User: How does a binder grip a site where charged lysines and arginines mix with small polar groups and a few hydrophobic side chains? The target is SmtB, a transcriptional repressor from Chloroflexota.

Target sequence: MAKDKVTPAVASDLANLFDALSDPTRILIISALLDGEVGVSELVERLGLTKSAVSHQLRGLRDKRLIRTRKQGRNVFVCLDDDHVIELFKRGLDHVLHG

Starting 94-residue minibinder: SEENRRIFITLIEAVEFLKRVIASPSVSEESKKIAKEALKIAEPLLEDMKEDLDNVDDKKLDKLVDLMEKLEENGAMSEDTLEKFGEGLGVDVV

Predicted structure:
Amino acid sequence: MAKDKVTPAVASDLANLFDALSDPTRILIISALLDGEVGVSELVERLGLTKSAVSHQLRGLRDKRLIRTRKQGRNVFVCLDDDHVIELFKRGLDHVLHG
Amino acid sequence: SEENRRIFITLIEAVEFLKRVIASPSVSEESKKIAKEALKIAEPLLEDMKEDLDNVDDKKLDKLVDLMEKLEENGAMSEDTLEKFGEGLGVDVV
């Protein structure tokens, strides 16, 4: 039987999703991935952060299943994993730019 | 090359760290097993590089870092230590 879609468990999961998006650095990473897969070294260069800081942020995003990774030798490549998160990001971006 | 020298020095540090994990009374037997497997990769690689710094085996470095990631997941290696070794070995860690 269908029940209220916002149970305590769902509320917690939704809060975790918004928490993952509540950091300007994570927003910049997601923005860089909108056009497809990007290597970790390229992200580091584009963001002007240390590799450790970028890797830490990427691990957090991967653990929440917002990105997925692909290893190629010693390099890691990253892309967005969830179309719904992409649409949420785009709606938030539209609000900020036009609201 | 400077990259290979960094890898070599980092391997020395990694071998010493792995030996400390194996010897630690507070480390789980599962983590000690992983550290022993990692050491079986790291020691031959270090010996190969002692003969010629260009004897870098990328597949072994990748496997070594995979085992280090498991140690970090188990609490036997800190996130900072994992990132330091990844950087020194030239292997991305995410």

Reply: It has to compensate for the water those polar groups lose on contact. Every structure and outcome here comes from computation, without experimental confirmation.

Initially, binder Glu3 and Asp58 pair with target Arg74, helices 3 and 4 supply further contacts, and the binder's tail lies along a target strand. Each variant makes substitutions in the template, meaning the best binder so far.

User: How does L82I with G90S change affinity for the target?

Reply: It probably lowers it. Binder Leu82 in helix 4 only grazes target Arg59, as loop residue Gly90 does target Arg74. The variant cannot be placed reliably, and those faint contacts do not explain why.

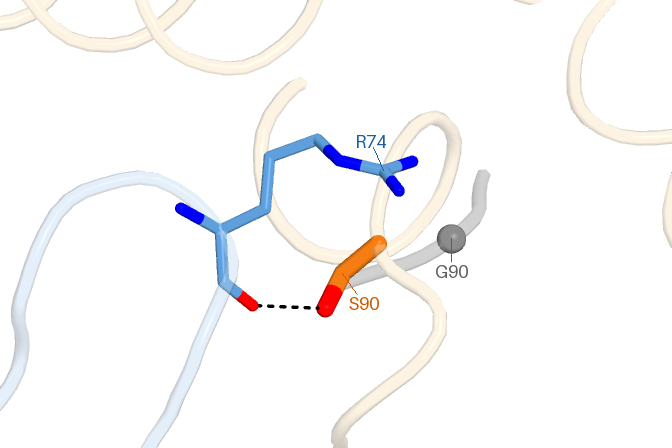
G90S near target Arg74, with the old side chain gray, the new one orange and target residues blue. Each close-up shows one of several predicted models, with close polar atoms joined by dashes; a bond that most other predictions lack is treated as absent in the text.

User: Does the L61T and V94S variant bind more tightly than the template?

Reply: No, it is predicted to bind less tightly. Binder Leu61 rests against target Arg74, and terminal Val94 against target Leu58, Thr69 and Val76. With both polar, no convincing complex emerges. Lost hydrophobic packing at either position could be responsible.

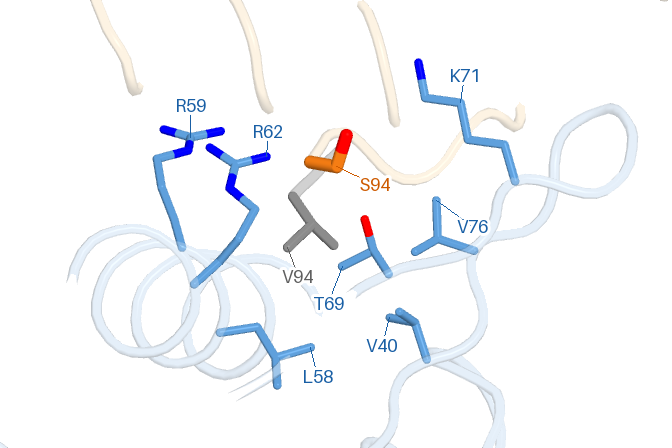
V94S, overlaid on the earlier pose, among target Val40, Leu58, Arg59, Arg62, Thr69, Lys71 and Val76.

User: Can the E69M and E83D variant out-bind the template?

Reply: Yes, in the prediction it can, and it becomes the template. Binder position 69 in helix 3 trades a salt bridge with target Lys71 for packing against Arg59. In helix 4, the shorter Asp83 still touches target Ser52 but exchanges its hydrogen bond there for a salt bridge with Arg59. Arginine offers both a greasy stem and a charged tip, so either substitution may help.

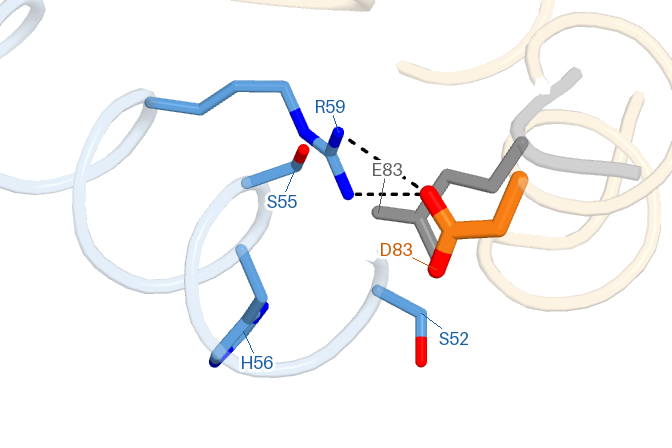
E83D with target Ser52, Ser55, His56 and Arg59.

User: Assess whether G86L is likely to gain or lose affinity.

Reply: It is likely to gain, and Leu86 is carried forward. Binder Gly86 in helix 4 has no stable contact, whereas leucine lies against target Lys51 and Ser52, plausibly filling empty space. Other contacts shift: binder Glu72 gains a hydrogen bond to target His56, and binder Glu79 one to target Ser52, while binder Asp66 and Glu79 lose their salt bridges.

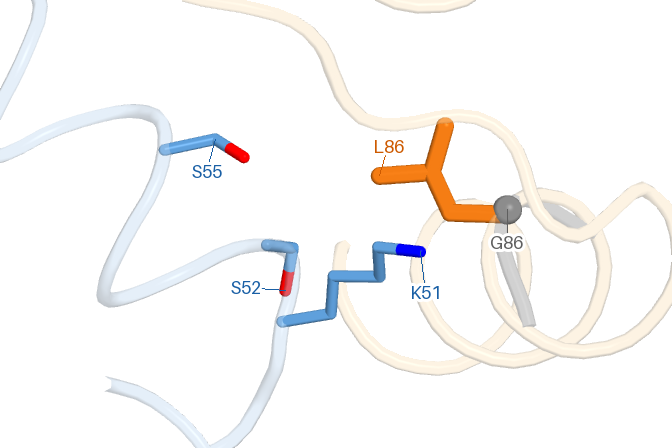
G86L, with the old binder overlaid on the new pose, beside target Lys51, Ser52 and Ser55.

User: What would you expect G90S alone to do to binding strength, if anything?

Reply: Probably nothing, so the template keeps Gly90. Either residue merely brushes target Lys51 and Arg74. This points to L82I as the earlier problem, although the template has since changed.

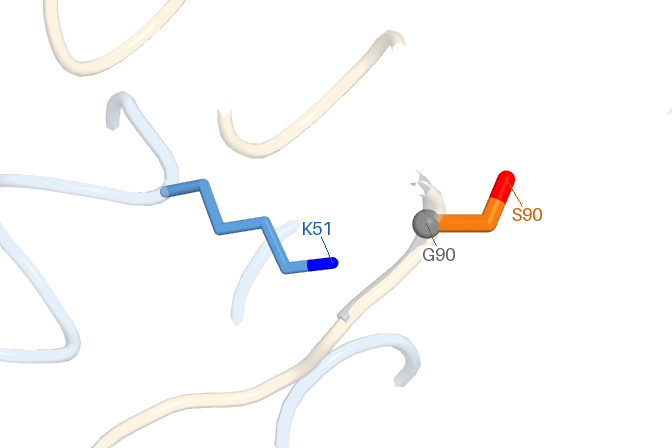
G90S beside target Lys51.

User: Is D92S expected to keep, gain or lose binding?

Reply: It is likely to lose binding. Serine in the binder's tail preserves the backbone pairing with target Arg74, but gives up aspartate's salt bridge to target Lys51, its contact with Asn75 and its hydrogen bond to the Val76 backbone. Binder Val91 and Val94 also lose contacts, suggesting that the carboxylate positions the whole tail.

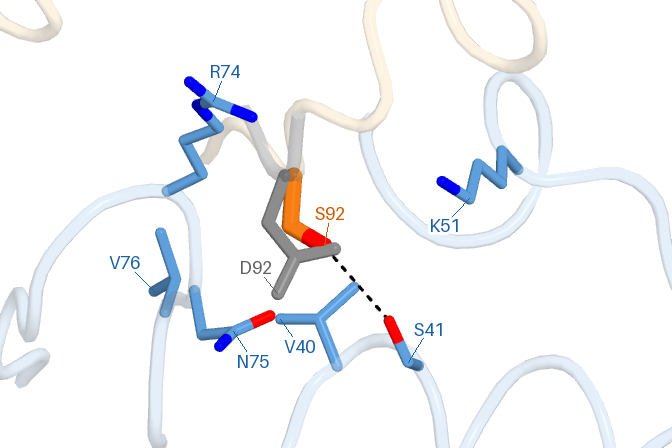
D92S with target Val40, Ser41, Lys51, Arg74, Asn75 and Val76.

User: How does D80E with L86V change affinity?

Reply: It probably lowers it sharply. Binder Asp80 has no lasting contact, while Leu86 covers target Lys51 and Ser52, and the variant finds no dependable binding arrangement. Valine is shorter and less suited to helices, making it the likelier cause, but D80E cannot be excluded.

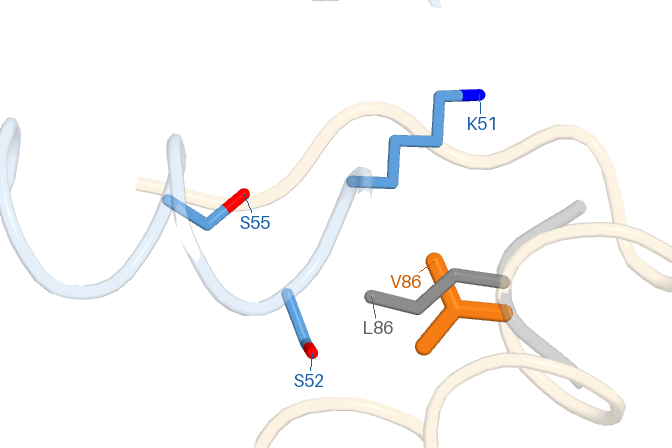
L86V beside target Lys51, Ser52 and Ser55.

User: Does L86M bind more tightly than the template?

Reply: No, about as tightly in the model, so Leu86 stays. Methionine meets the same target residues, Lys51 and Ser52, with some nearby hydrogen bonds rearranged. A hydrophobic side chain with enough reach seems sufficient.

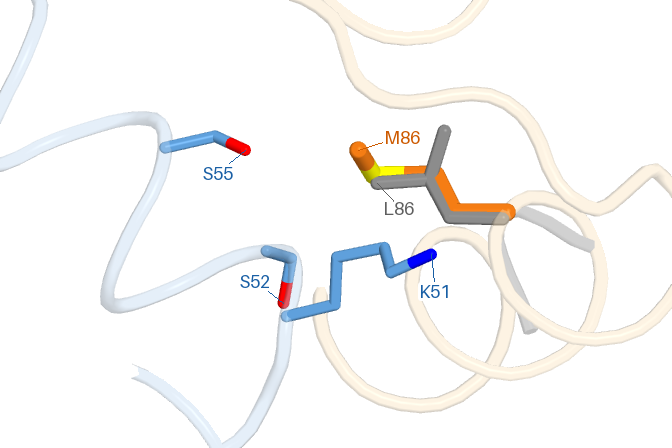
L86M beside target Lys51, Ser52 and Ser55.

User: Can M69E with V94I out-bind the template?

Reply: No, it is predicted to fall far short. In the template, Met69 now leans on target Ser55 and His56, while Val94 nestles among target Leu58, Arg59, Arg62, Thr69 and Val76. The variant has no trustworthy placement. Restoring the charge may spoil packing, isoleucine may crowd the pocket, or both.

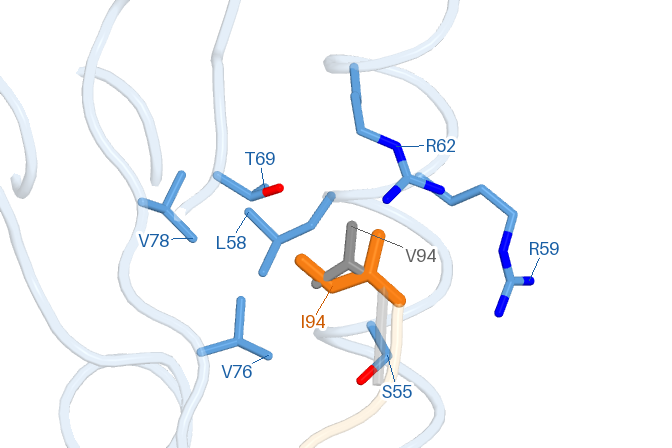
V94I among target Ser55, Leu58, Arg59, Arg62, Thr69, Val76 and Val78.

User: Is L82S likely to gain or lose affinity?

Reply: It is likely to lose a great deal. Binder Leu82 sits against target Ser52, and with serine the modelled complex becomes uncertain. That contact seems modest for such a loss, so leucine may also support helix 4 within the binder.

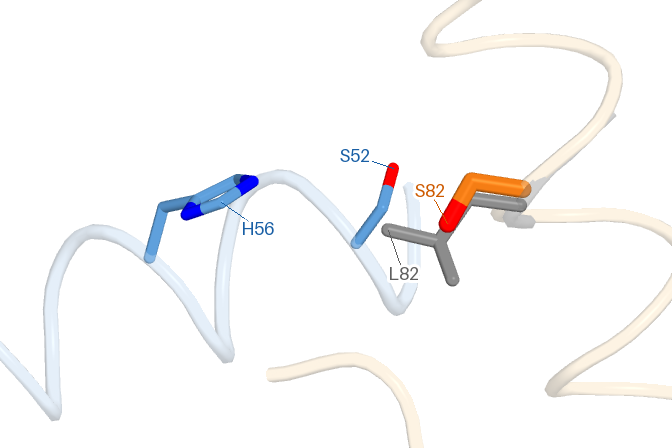
L82S, overlaid on the earlier pose, near target Ser52 and His56.

User: What would you expect E73D to do to binding?

Reply: Probably nothing, and the template is unchanged. Binder Glu73 in helix 3 touches target His56 and pairs with Arg59, whereas the shorter aspartate only skims His56. That salt bridge appears dispensable here, perhaps because water competes for both charges.

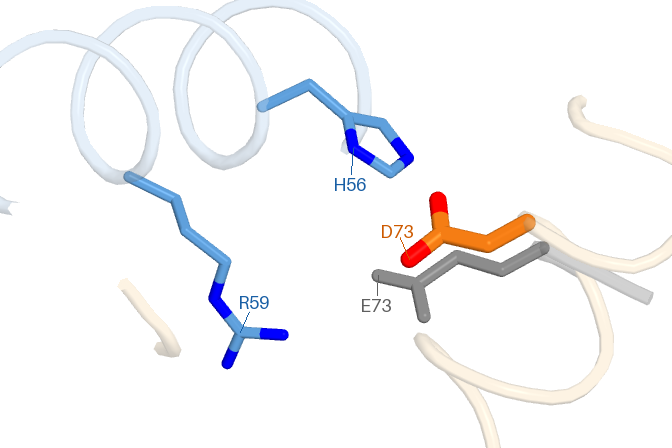
E73D near target His56 and Arg59.

User: Should D62N keep, gain or lose binding?

Reply: It is likely to gain, and Asn62 joins the template. Binder Asp62 in helix 3 forms a salt bridge with target Lys71. Asparagine instead lies against that lysine and hydrogen-bonds to both it and the target's Gly73 backbone. Unlike a carboxylate, an amide can donate hydrogen bonds, which may suit this loop.

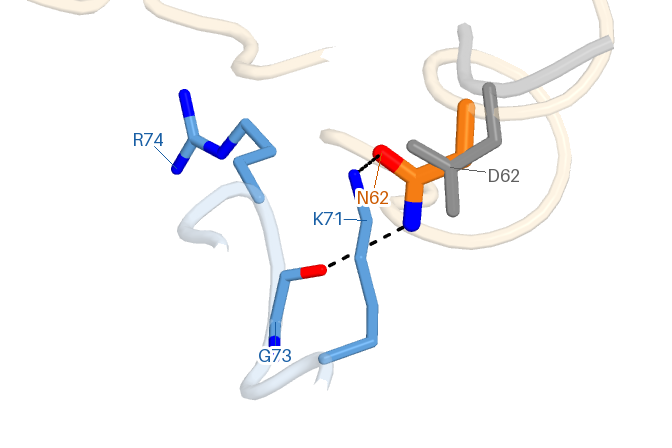
D62N with target Lys71, Gly73 and Arg74.

User: How does E73A with E79D change affinity?

Reply: It probably lowers it. Alanine removes the binder's salt bridge to target Arg59, and the shorter Asp79 loses the hydrogen bond to target Ser52. Binder Met69 also slips off target Ser55 and His56. Lost reach is a plausible reason, but the substitutions' effects cannot be separated.

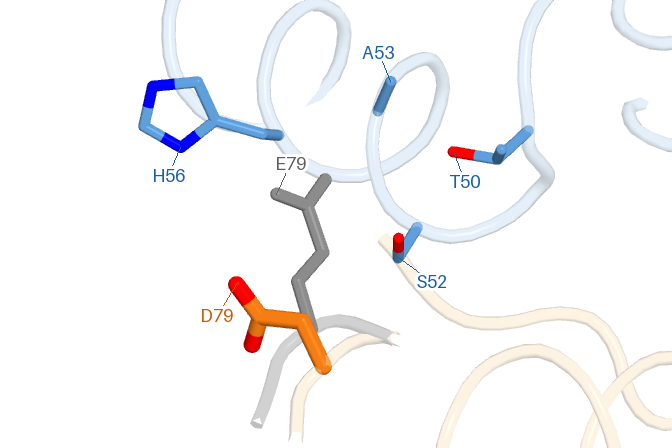
E79D near target Thr50, Ser52, Ala53 and His56.

User: Does E3R with V56A bind more tightly than the template?

Reply: No, weaker binding is predicted. Binder Glu3 in helix 1 pairs with target Arg74, and arginine puts a like charge there instead. Binder loop position 56 hardly reaches Arg74 as either valine or alanine, so repulsion is the more plausible explanation, though it is not isolated.

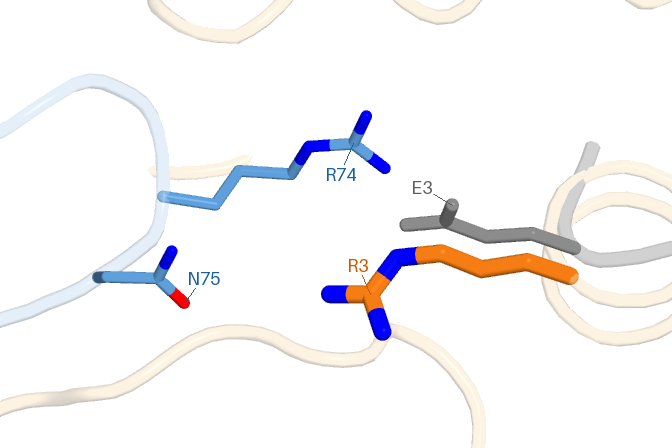
E3R beside target Arg74 and Asn75.

User: Can E3L with D83E out-bind the template?

Reply: No, it is expected to fall short. Binder Leu3 loses contact with target Arg74. Binder Glu83 retains aspartate's hydrogen bonds to the target's Lys51 and Ser52 backbone and adds contacts with both. The missing salt bridge may outweigh these, or the longer glutamate may carry its own cost.

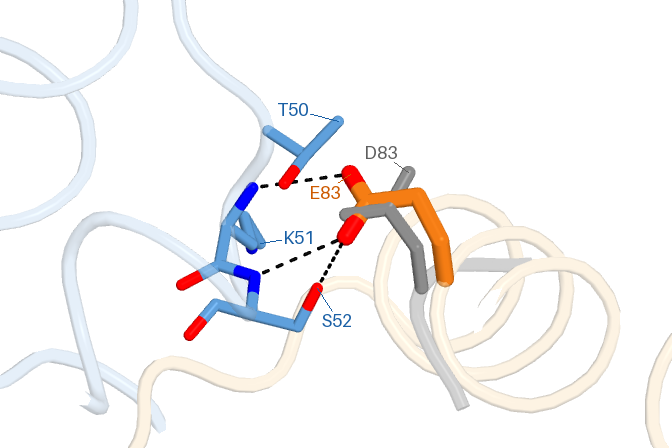
D83E with target Thr50, Lys51 and Ser52.

User: Assess whether E73D with L82F is likely to gain or lose affinity.

Reply: It is likely to gain, and both are kept. Binder Asp73 holds the salt bridge to target Arg59 this time, and Phe82 rests on target Ser52 as leucine does. Binder Asp83 gains packing there, while Met69 and Val94 shed some contact. Since E73D alone is neutral on an earlier template, the larger ring may be responsible, but the contacts do not settle it.

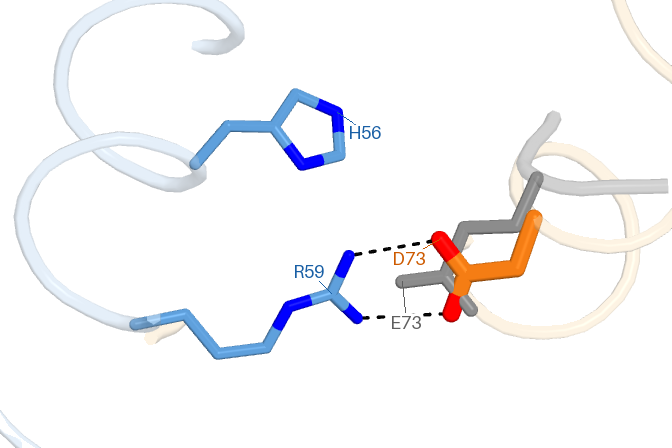
E73D beside target His56 and Arg59.

User: Which design is best overall?

Reply: That last variant, predicted to bind far better than the start, with a confidently modelled interface. It carries D62N, E69M, E73D, L82F, E83D and G86L.

Final sequence: SEENRRIFITLIEAVEFLKRVIASPSVSEESKKIAKEALKIAEPLLEDMKEDLDNVDDKKLNKLVDLMMKLEDNGAMSEDTFDKFLEGLGVDVV

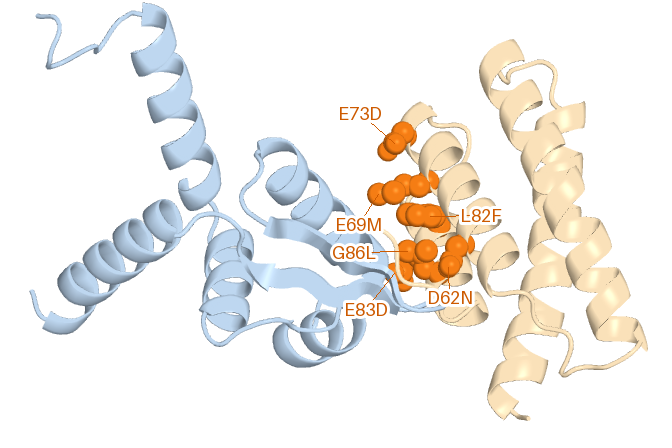
The final complex, with the target pale blue, the binder pale orange and side chains that differ from the start as orange spheres.

User: What does this target want from a binder?

Reply: The predictions favor well-placed acids combined with hydrophobic packing. Binder Glu3 and Asp58 meet target Arg74, binder Asp92 meets target Lys51, and either acid serves at binder position 73. Charge pairing is not always preferred: neutral Asn62 does better beside target Lys71.

On helix 4, they favor leucine or methionine at 86 and phenylalanine or leucine at 82, with Glu79 and Asp83 hydrogen-bonding around target Ser52. Binder Leu61, Met69 and Val94 complete the packing, although the evidence for each comes from paired substitutions.

They argue against serine at binder positions 82 and 92. More tentatively, they disfavor removing the acid at 3, placing beta-branched residues at 82 or 86, and making Val94 larger or polar.